# Designing a minibinder against thioredoxin-dependent peroxiredoxin

Target, thioredoxin-dependent peroxiredoxin from Planctomycetota: MTIAIGTAAPDFTLKTQDDQEWKLSAQRGKNVVLMWYPLDWSPTCEKELCRISAEPVLPAKDTVAVGISRDSTWSHKAFKSARGIKYDLLADPMLAVTKQFGMEHPKVPFISQRATVIVDKQGVVRFVQIQEKTPEARDWAAVSDALAKLG

Starting binder: DELREELERAMRRQERLMRKHTDDLSPEEQEKLFKNHRNEEKELLEAMGDNKEALAEFIELFEGDDQ

Computed backbone of the complex, before any changes:
Amino acid sequence: MTIAIGTAAPDFTLKTQDDQEWKLSAQRGKNVVLMWYPLDWSPTCEKELCRISAEPVLPAKDTVAVGISRDSTWSHKAFKSARGIKYDLLADPMLAVTKQFGMEHPKVPFISQRATVIVDKQGVVRFVQIQEKTPEARDWAAVSDALAKLG
Amino acid sequence: DELREELERAMRRQERLMRKHTDDLSPEEQEKLFKNHRNEEKELLEAMGDNKEALAEFIELFEGDDQ
């Protein structure tokens, strides 16, 4: 069920915090970092997303990063603004895209697990990382390394 | 039980932080945001029910400033 490295990432369209359409296939030519997180306004999610915005682990030129959670565009807009998050946050309230990538939380219903997928410039999945424990932070060194290898 | 009470307290603390950090929204925008948040909270609590493993995992999301 979890998306496999080496496969074409399923295309999708979700709304950003500004109610704009964001489509994965429109990002061809850029490396895409998809960052699932369980919920807005959680201290663990907030800390991690703020750190990403403040640190140079992302992006090189030709890289785009987005967060994905079940939360509404309204929640995303307020959360992004209030906490200084610099990446777009995509709303997946039905978990449709989350299910396609196999990122549903294994124990808590209606939320995603903390996970990272890198899709390369041609739309192929090149990296998958899942945090098995809810409060566990992403291994950003591994994410950074994977991005560096893609160029 | 004590686990559900802990979760409810954590979620109320979360709502207070949301209010603190969104005071620049209009009253109408705040009401819409918090109504949606409360509906999501209710939905999640009902889905977890008495499942202690799910409740414990969910509580971990709120560890931090209020531990």
């Amino acid at each position: 069920m979890t998306i496999a490295i080496g496969t074409a990432a399923p295309d999708f369209t979700l709304k950003t915090q500004d109610d704009q359409e964001w489509k994965l296939s429109a990002q061809r030519g850029k490396n895409v970092v998809l960052m699932w997180y369980p919920l807005d306004w959680s201290p663990t999610c907030e800390k991690e997303l703020c750190r990403i915005s403040a640190e140079p682990v992302l992006p090189a030129k030709d890289t785009v990063a987005v967060g994905i959670s079940r939360d509404s565009t309204w929640s995303h807009k307020a959360f992004k603004s209030a906490r200084g998050i610099k990446y777009d946050l995509l709303a997946d309230p039905m978990l449709a895209v989350t299910k396609q990538f196999g990122m549903e939380h294994p124990k808590v219903p209606f939320i995603s697990q903390r996970a990272t997928v890198i899709v390369d410039k041609q739309g192929v999945v090149r990296f998958v990382q899942i945090q098995e424990k809810t409060p566990e932070a992403r291994d950003w060194a591994a994410v950074s390394d994977a991005l560096a290898k893609l160029g | 039980d004590e686990l559900r009470e802990e979760l409810e307290r954590a979620m109320r603390r979360q709502e207070r932080l949301m209010r603190k950090h969104t005071d620049d929204l209009s009253p109408e925008e705040q009401e819409k945001l918090f109504k949606n948040h409360r509906n999501e909270e209710k939905e999640l609590l009902e889905a977890m029910g008495d499942n202690k493993e799910a409740l414990a995992e969910f509580i971990e999301l709120f560890e931090g400033d209020d531990q």

All structures and binding effects here are computed and would need confirming by experiment.

## E to Q at position 29, E to D at position 40

Are these binder swaps affinity-enhancing, affinity-reducing or affinity-neutral?

Prediction: Affinity-neutral, so the starting binder remains the parent, the design each variant builds on. Q29 rests against target W74, as E29 does. D40 gains a salt bridge to target R70 but remains near the negative D71, which may offset the attraction.

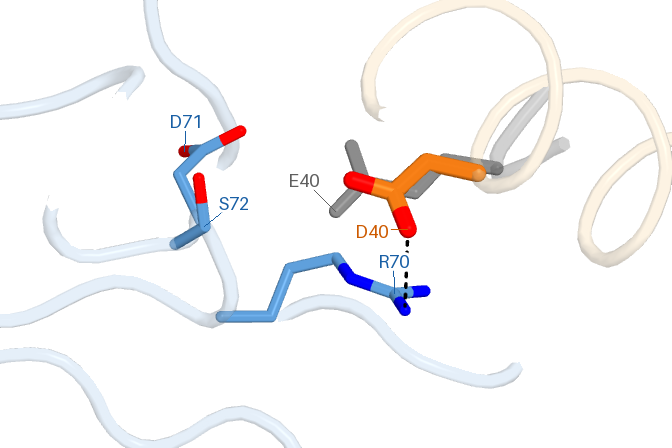
E to D at position 40 (old side chain gray, new orange), with target R70, D71 and S72 (blue). Dashes in these pictures mark polar contacts in a single prediction; the description keeps to bonds found in a majority of the models.

## A to E at position 47, L to D at position 61

Does this variant enhance binding?

Prediction: No, it reduces binding and cannot be placed reliably on the target. In the parent, A47 meets target P109 and F110, while L61 meets target P38, L39 and T134. Charges probably suit these largely nonpolar surfaces poorly.

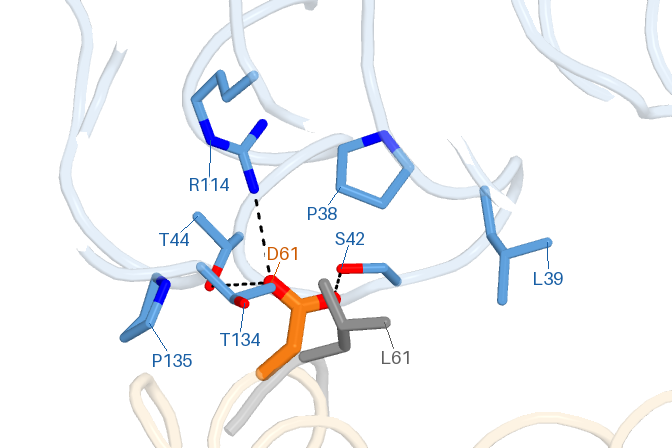
L to D at position 61, with target P38, L39, S42 and T134.

## E to Q at positions 40 and 43

How do these swaps alter the interaction?

Prediction: It is enhanced, and this variant becomes the parent. Neutral Q40 lies against target R70 without repelling D71, while binder position 43 trades its R70 salt bridge for contact with target F110. Shedding negative charge near D71 may outweigh the lost bridge.

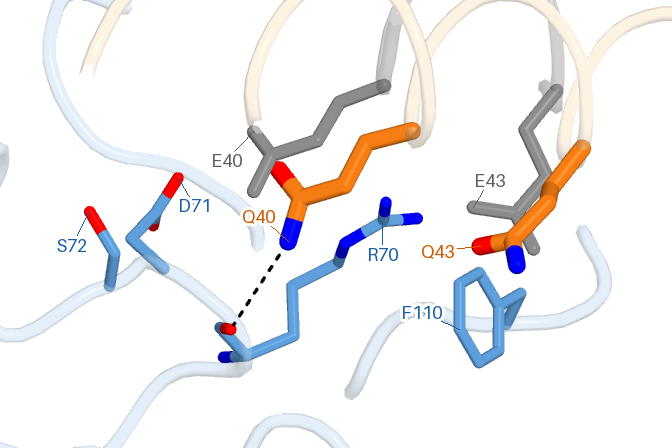
E to Q at positions 40 and 43, with target R70, D71 and F110.

## M to I at position 18, D to L at position 65

Would this variant bind better or worse than the parent?

Prediction: Worse. I18 keeps the contact with target W41, and L65 settles against target P43. Elsewhere, binder E29 loses target W74 and binder F62 loses target S42, possibly costing more than the added nonpolar contact provides.

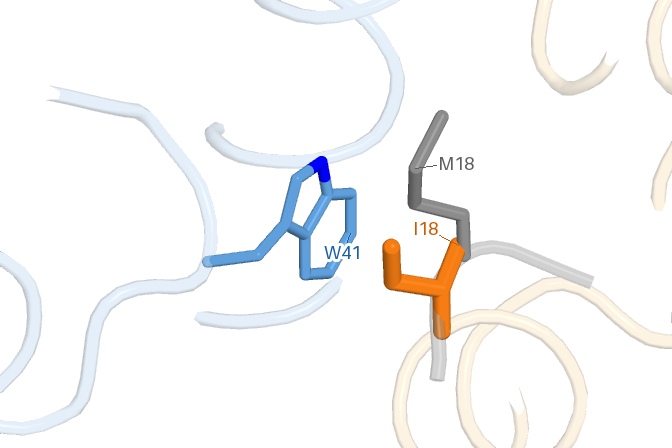
M to I at position 18, with target W41.

## H to N at position 21, D to A at position 24

In the model, do these swaps tighten or loosen the complex?

Prediction: They tighten it, and both are kept. N21 retains histidine's contacts with target W41 and A82, while A24 gives up a hydrogen bond to target S81. The contacts do not explain the gain.

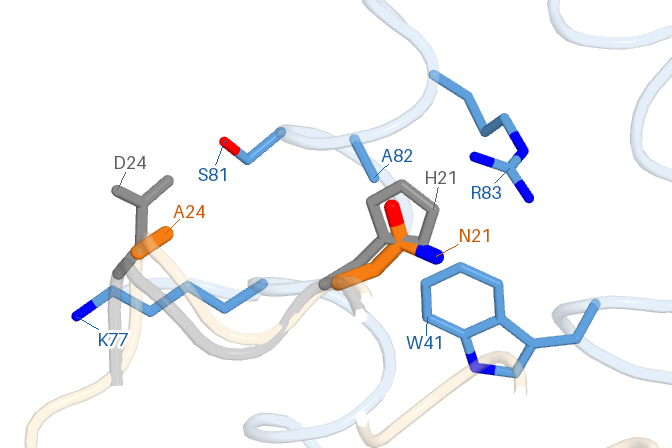
H to N at position 21 and D to A at position 24, with target W41, S81 and A82.

## L to F at position 25, A to F at position 47

Would these swaps be a gain or a loss for binding?

Prediction: A large loss. F25 keeps target A78 but loses K77, and F47 meets target P109 and F110 as alanine does. So few changes hardly explain the drop, though one or both rings may be too bulky.

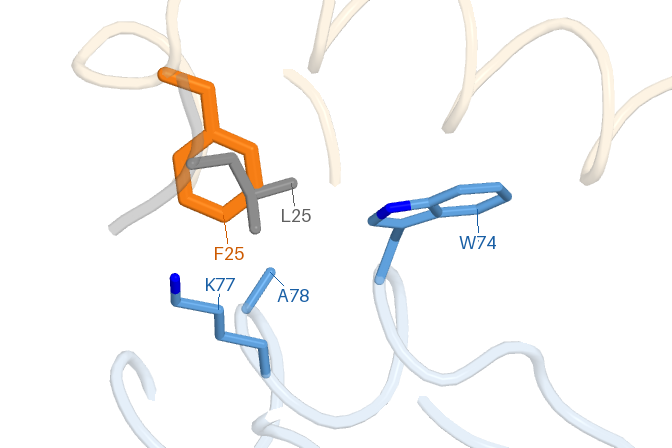
L to F at position 25, with target W74, K77 and A78.

## M to I at position 18, E to D at position 57

Is this variant affinity-enhancing, affinity-reducing or affinity-neutral?

Prediction: Affinity-neutral. I18 still meets target W41. The shorter D57 loses target V108 and a hydrogen bond to T134, but takes over the salt bridge to target K107 from binder E53. A new hydrogen bond from binder N21 to target R83 may help compensate.

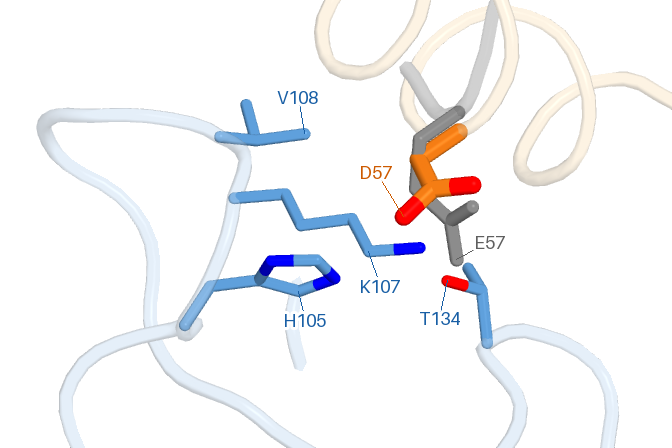
E to D at position 57, with target H105, K107, V108 and T134.

## L to I at position 33, F to M at position 62

Do these swaps enhance binding?

Prediction: No, they reduce it. I33 holds target W74 but loses S75, and M62, like F62, only grazes the target. Binder L25 and E29 also lose contacts along target W74 to A78, suggesting a poorer fit against that helix.

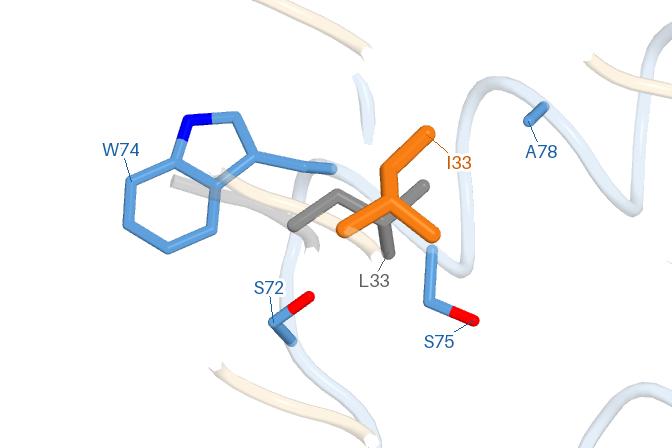
L to I at position 33, with target W74, S75 and A78.

## Q to M at position 40, Q to E at position 43

What do these swaps do to the interaction?

Prediction: They leave it about the same. Both glutamines hydrogen-bond to target R70 in the parent. M40 instead lies against target L39 and R70, and E43 forms a salt bridge with R70, apparently an even exchange.

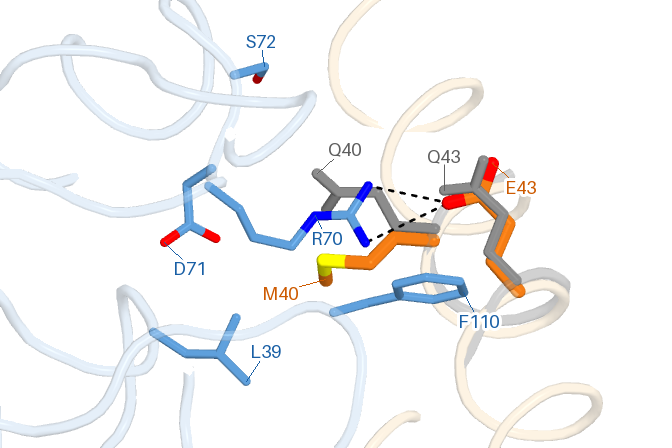
Q to M at position 40 and Q to E at position 43, with target L39 and R70.

## N to V at position 21, E to R at position 29

Would binding be better or worse than the parent's?

Prediction: Worse. V21 adds contact with target R83. R29 stays against target W74, but the charge reversal removes a salt bridge to target K77, and binder L25 loses K77 and A78. Those losses may outweigh the addition.

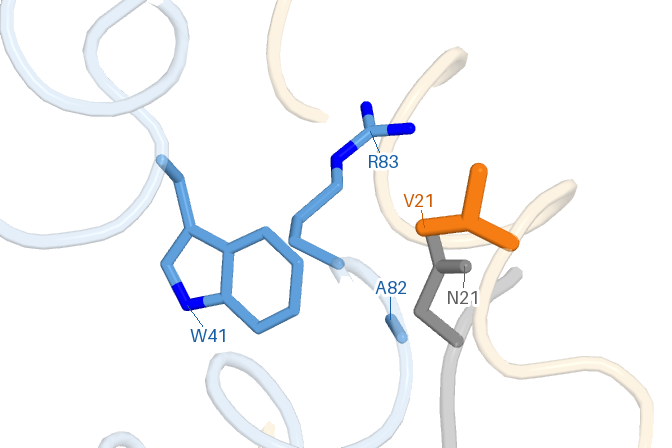
N to V at position 21, with target W41, A82 and R83.

## M to Q at position 18, A to K at position 54

Does the modelled complex tighten or loosen?

Prediction: It loosens. Q18 offers target W41 a more polar partner, and K54 brings positive charge near target K107 while making little contact. Either could be unfavorable. Binder L61 also loses its backbone hydrogen bond to target S42.

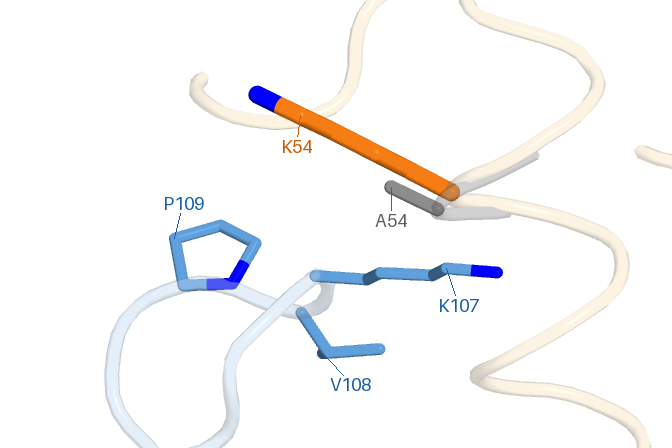
A to K at position 54, with target K107, V108 and P109.

## K to H at position 32, E to D at position 57

Is this variant a gain or a loss for binding?

Prediction: Neither. H32 leans on target W74 as lysine does. D57 again replaces binder E53 as the salt-bridge partner of target K107, which may be why shortening it is tolerated.

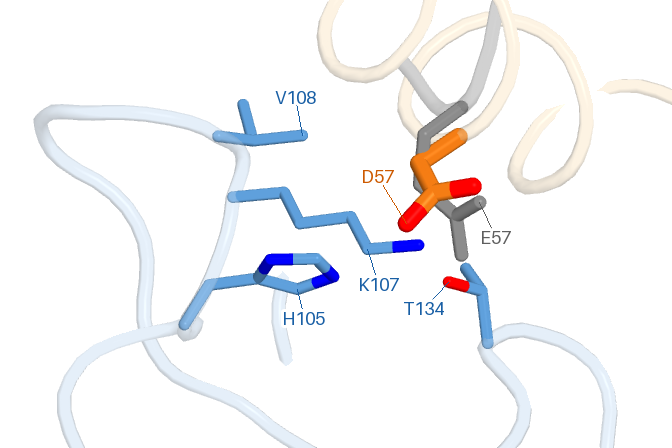
E to D at position 57, with target H105, K107, V108 and T134.

## D to S at position 1, L to W at position 44

Is this pair affinity-enhancing, affinity-reducing or affinity-neutral?

Prediction: Strongly affinity-enhancing, giving a new parent. Where L44 only brushes the target, W44 lies against target L39, F110 and I111 and hydrogen-bonds to the P109 backbone. Tryptophan's broad ring and NH group plausibly suit this nonpolar patch. Binder position 1 makes no lasting contact either way, although neither swap is tested alone.

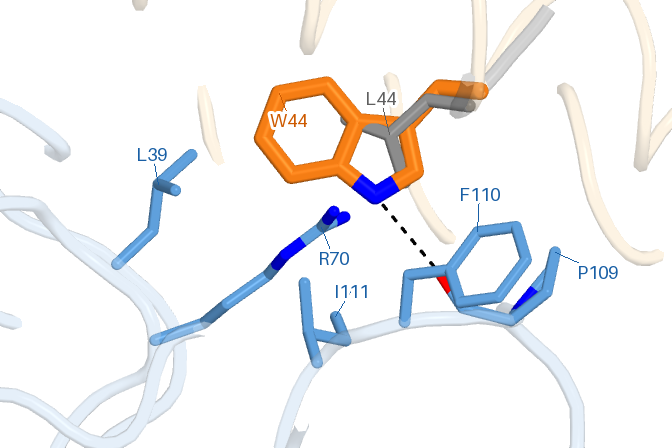
L to W at position 44, with target L39, P109, F110 and I111.

## M to I at position 18, D to L at position 65

Does this pair enhance binding in the current parent?

Prediction: Yes, and both swaps are kept. I18 preserves contact with target W41, and L65 reaches target P43, whereas D65 has no stable partner. The same pair fares worse in an earlier parent, but this time binder E29 keeps target W74. The surrounding sequence appears to matter.

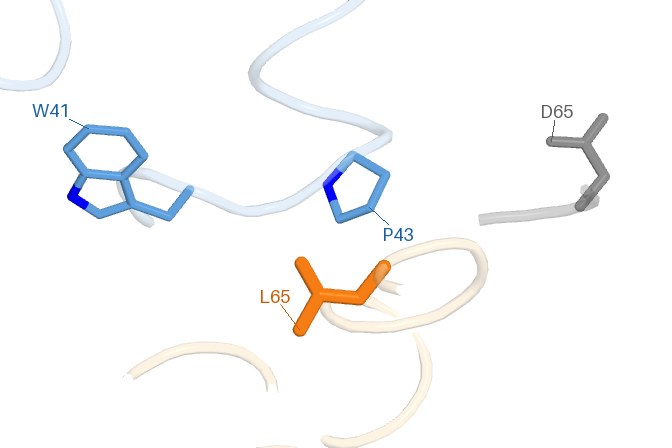
D to L at position 65, with target W41 and P43 and the old binder overlaid on the new pose.

## E to Q at position 53, L to Q at position 61

How does the interaction change?

Prediction: It is essentially unaltered. Q53 still touches target K107 but loses the salt bridge. Q61 keeps target P38 and L39 and the backbone bond to S42, adding I111 and a hydrogen bond to T134. Gains and losses may cancel.

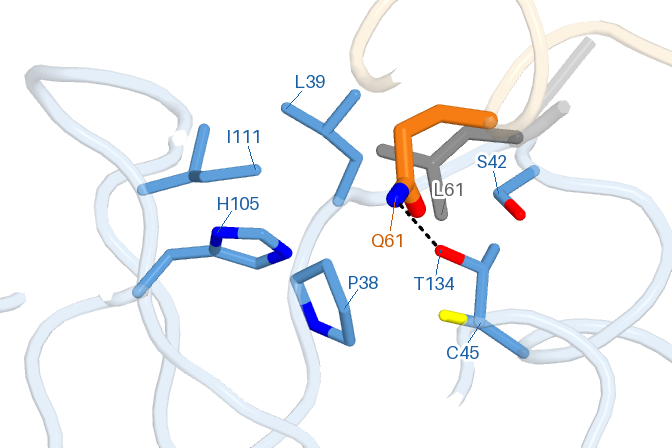
L to Q at position 61, with target P38, L39, S42, I111 and T134.

## A to G at position 47, F to Y at position 58

Would this variant bind better or worse than its parent?

Prediction: Worse. G47 lacks the methyl group that meets target P109 and F110, and glycine tends to destabilize helices. Y58 keeps target L39 and V108 but loses I111, while binder W44 loses its hydrogen bond to target P109. Either swap could be responsible.

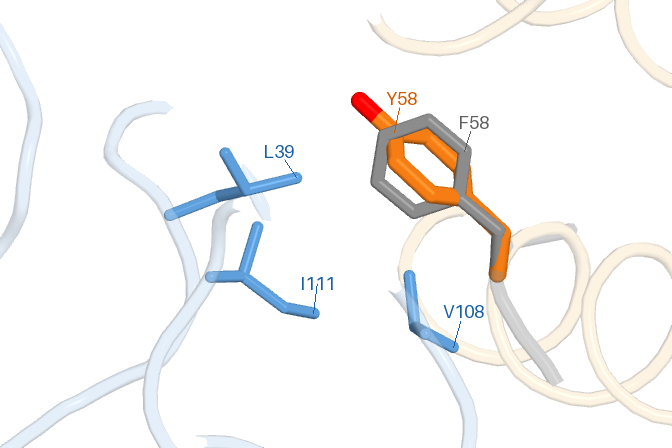
F to Y at position 58, with target L39, V108 and I111.

## F to Y at position 58, E to D at position 60

Do these swaps tighten or loosen the modelled complex?

Prediction: They loosen it. Y58 again loses target I111, and D60 gives up faint contacts with target T134 and P135. Binder W44 loses its hydrogen bond to the target F110 backbone. Tyrosine's hydroxyl may fit poorly here, though no variant isolates it.

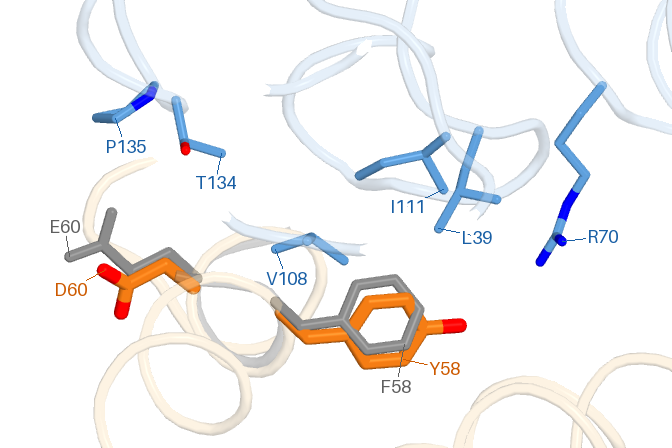
F to Y at position 58 and E to D at position 60, with target L39, V108, I111 and P135.

## The final design

The best design is predicted to bind far better than the start. It carries S1, I18, N21, A24, Q40, Q43, W44 and L65.

Final binder: SELREELERAMRRQERLIRKNTDALSPEEQEKLFKNHRNQEKQWLEAMGDNKEALAEFIELFEGLDQ

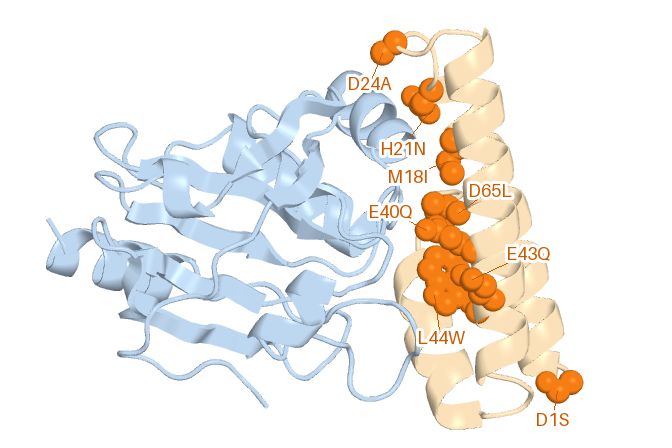
The final complex, with the target pale blue, the binder pale orange and changed side chains as orange spheres.

## What this target wants from a binder

The predictions favor covering target L39 and V108 to I111 with tryptophan at binder position 44, alanine at 47 and phenylalanine at 58. Leucine or glutamine suits position 61. Binder Q14, I18 and N21 surround target W41, while L25, E29 and L33 line the target helix from W74 to A78.

Near target R70 and D71, the models favor a neutral residue at binder position 40, with glutamine or glutamate at 43. Target K107 pairs with an acidic side chain at 53 or 57.

Swaps come in pairs, so individual blame is uncertain. Still, the predictions argue against glycine, glutamate or phenylalanine at binder position 47, phenylalanine at 25, positive charge at 29 or 54, isoleucine at 33, tyrosine at 58 and aspartate at 61.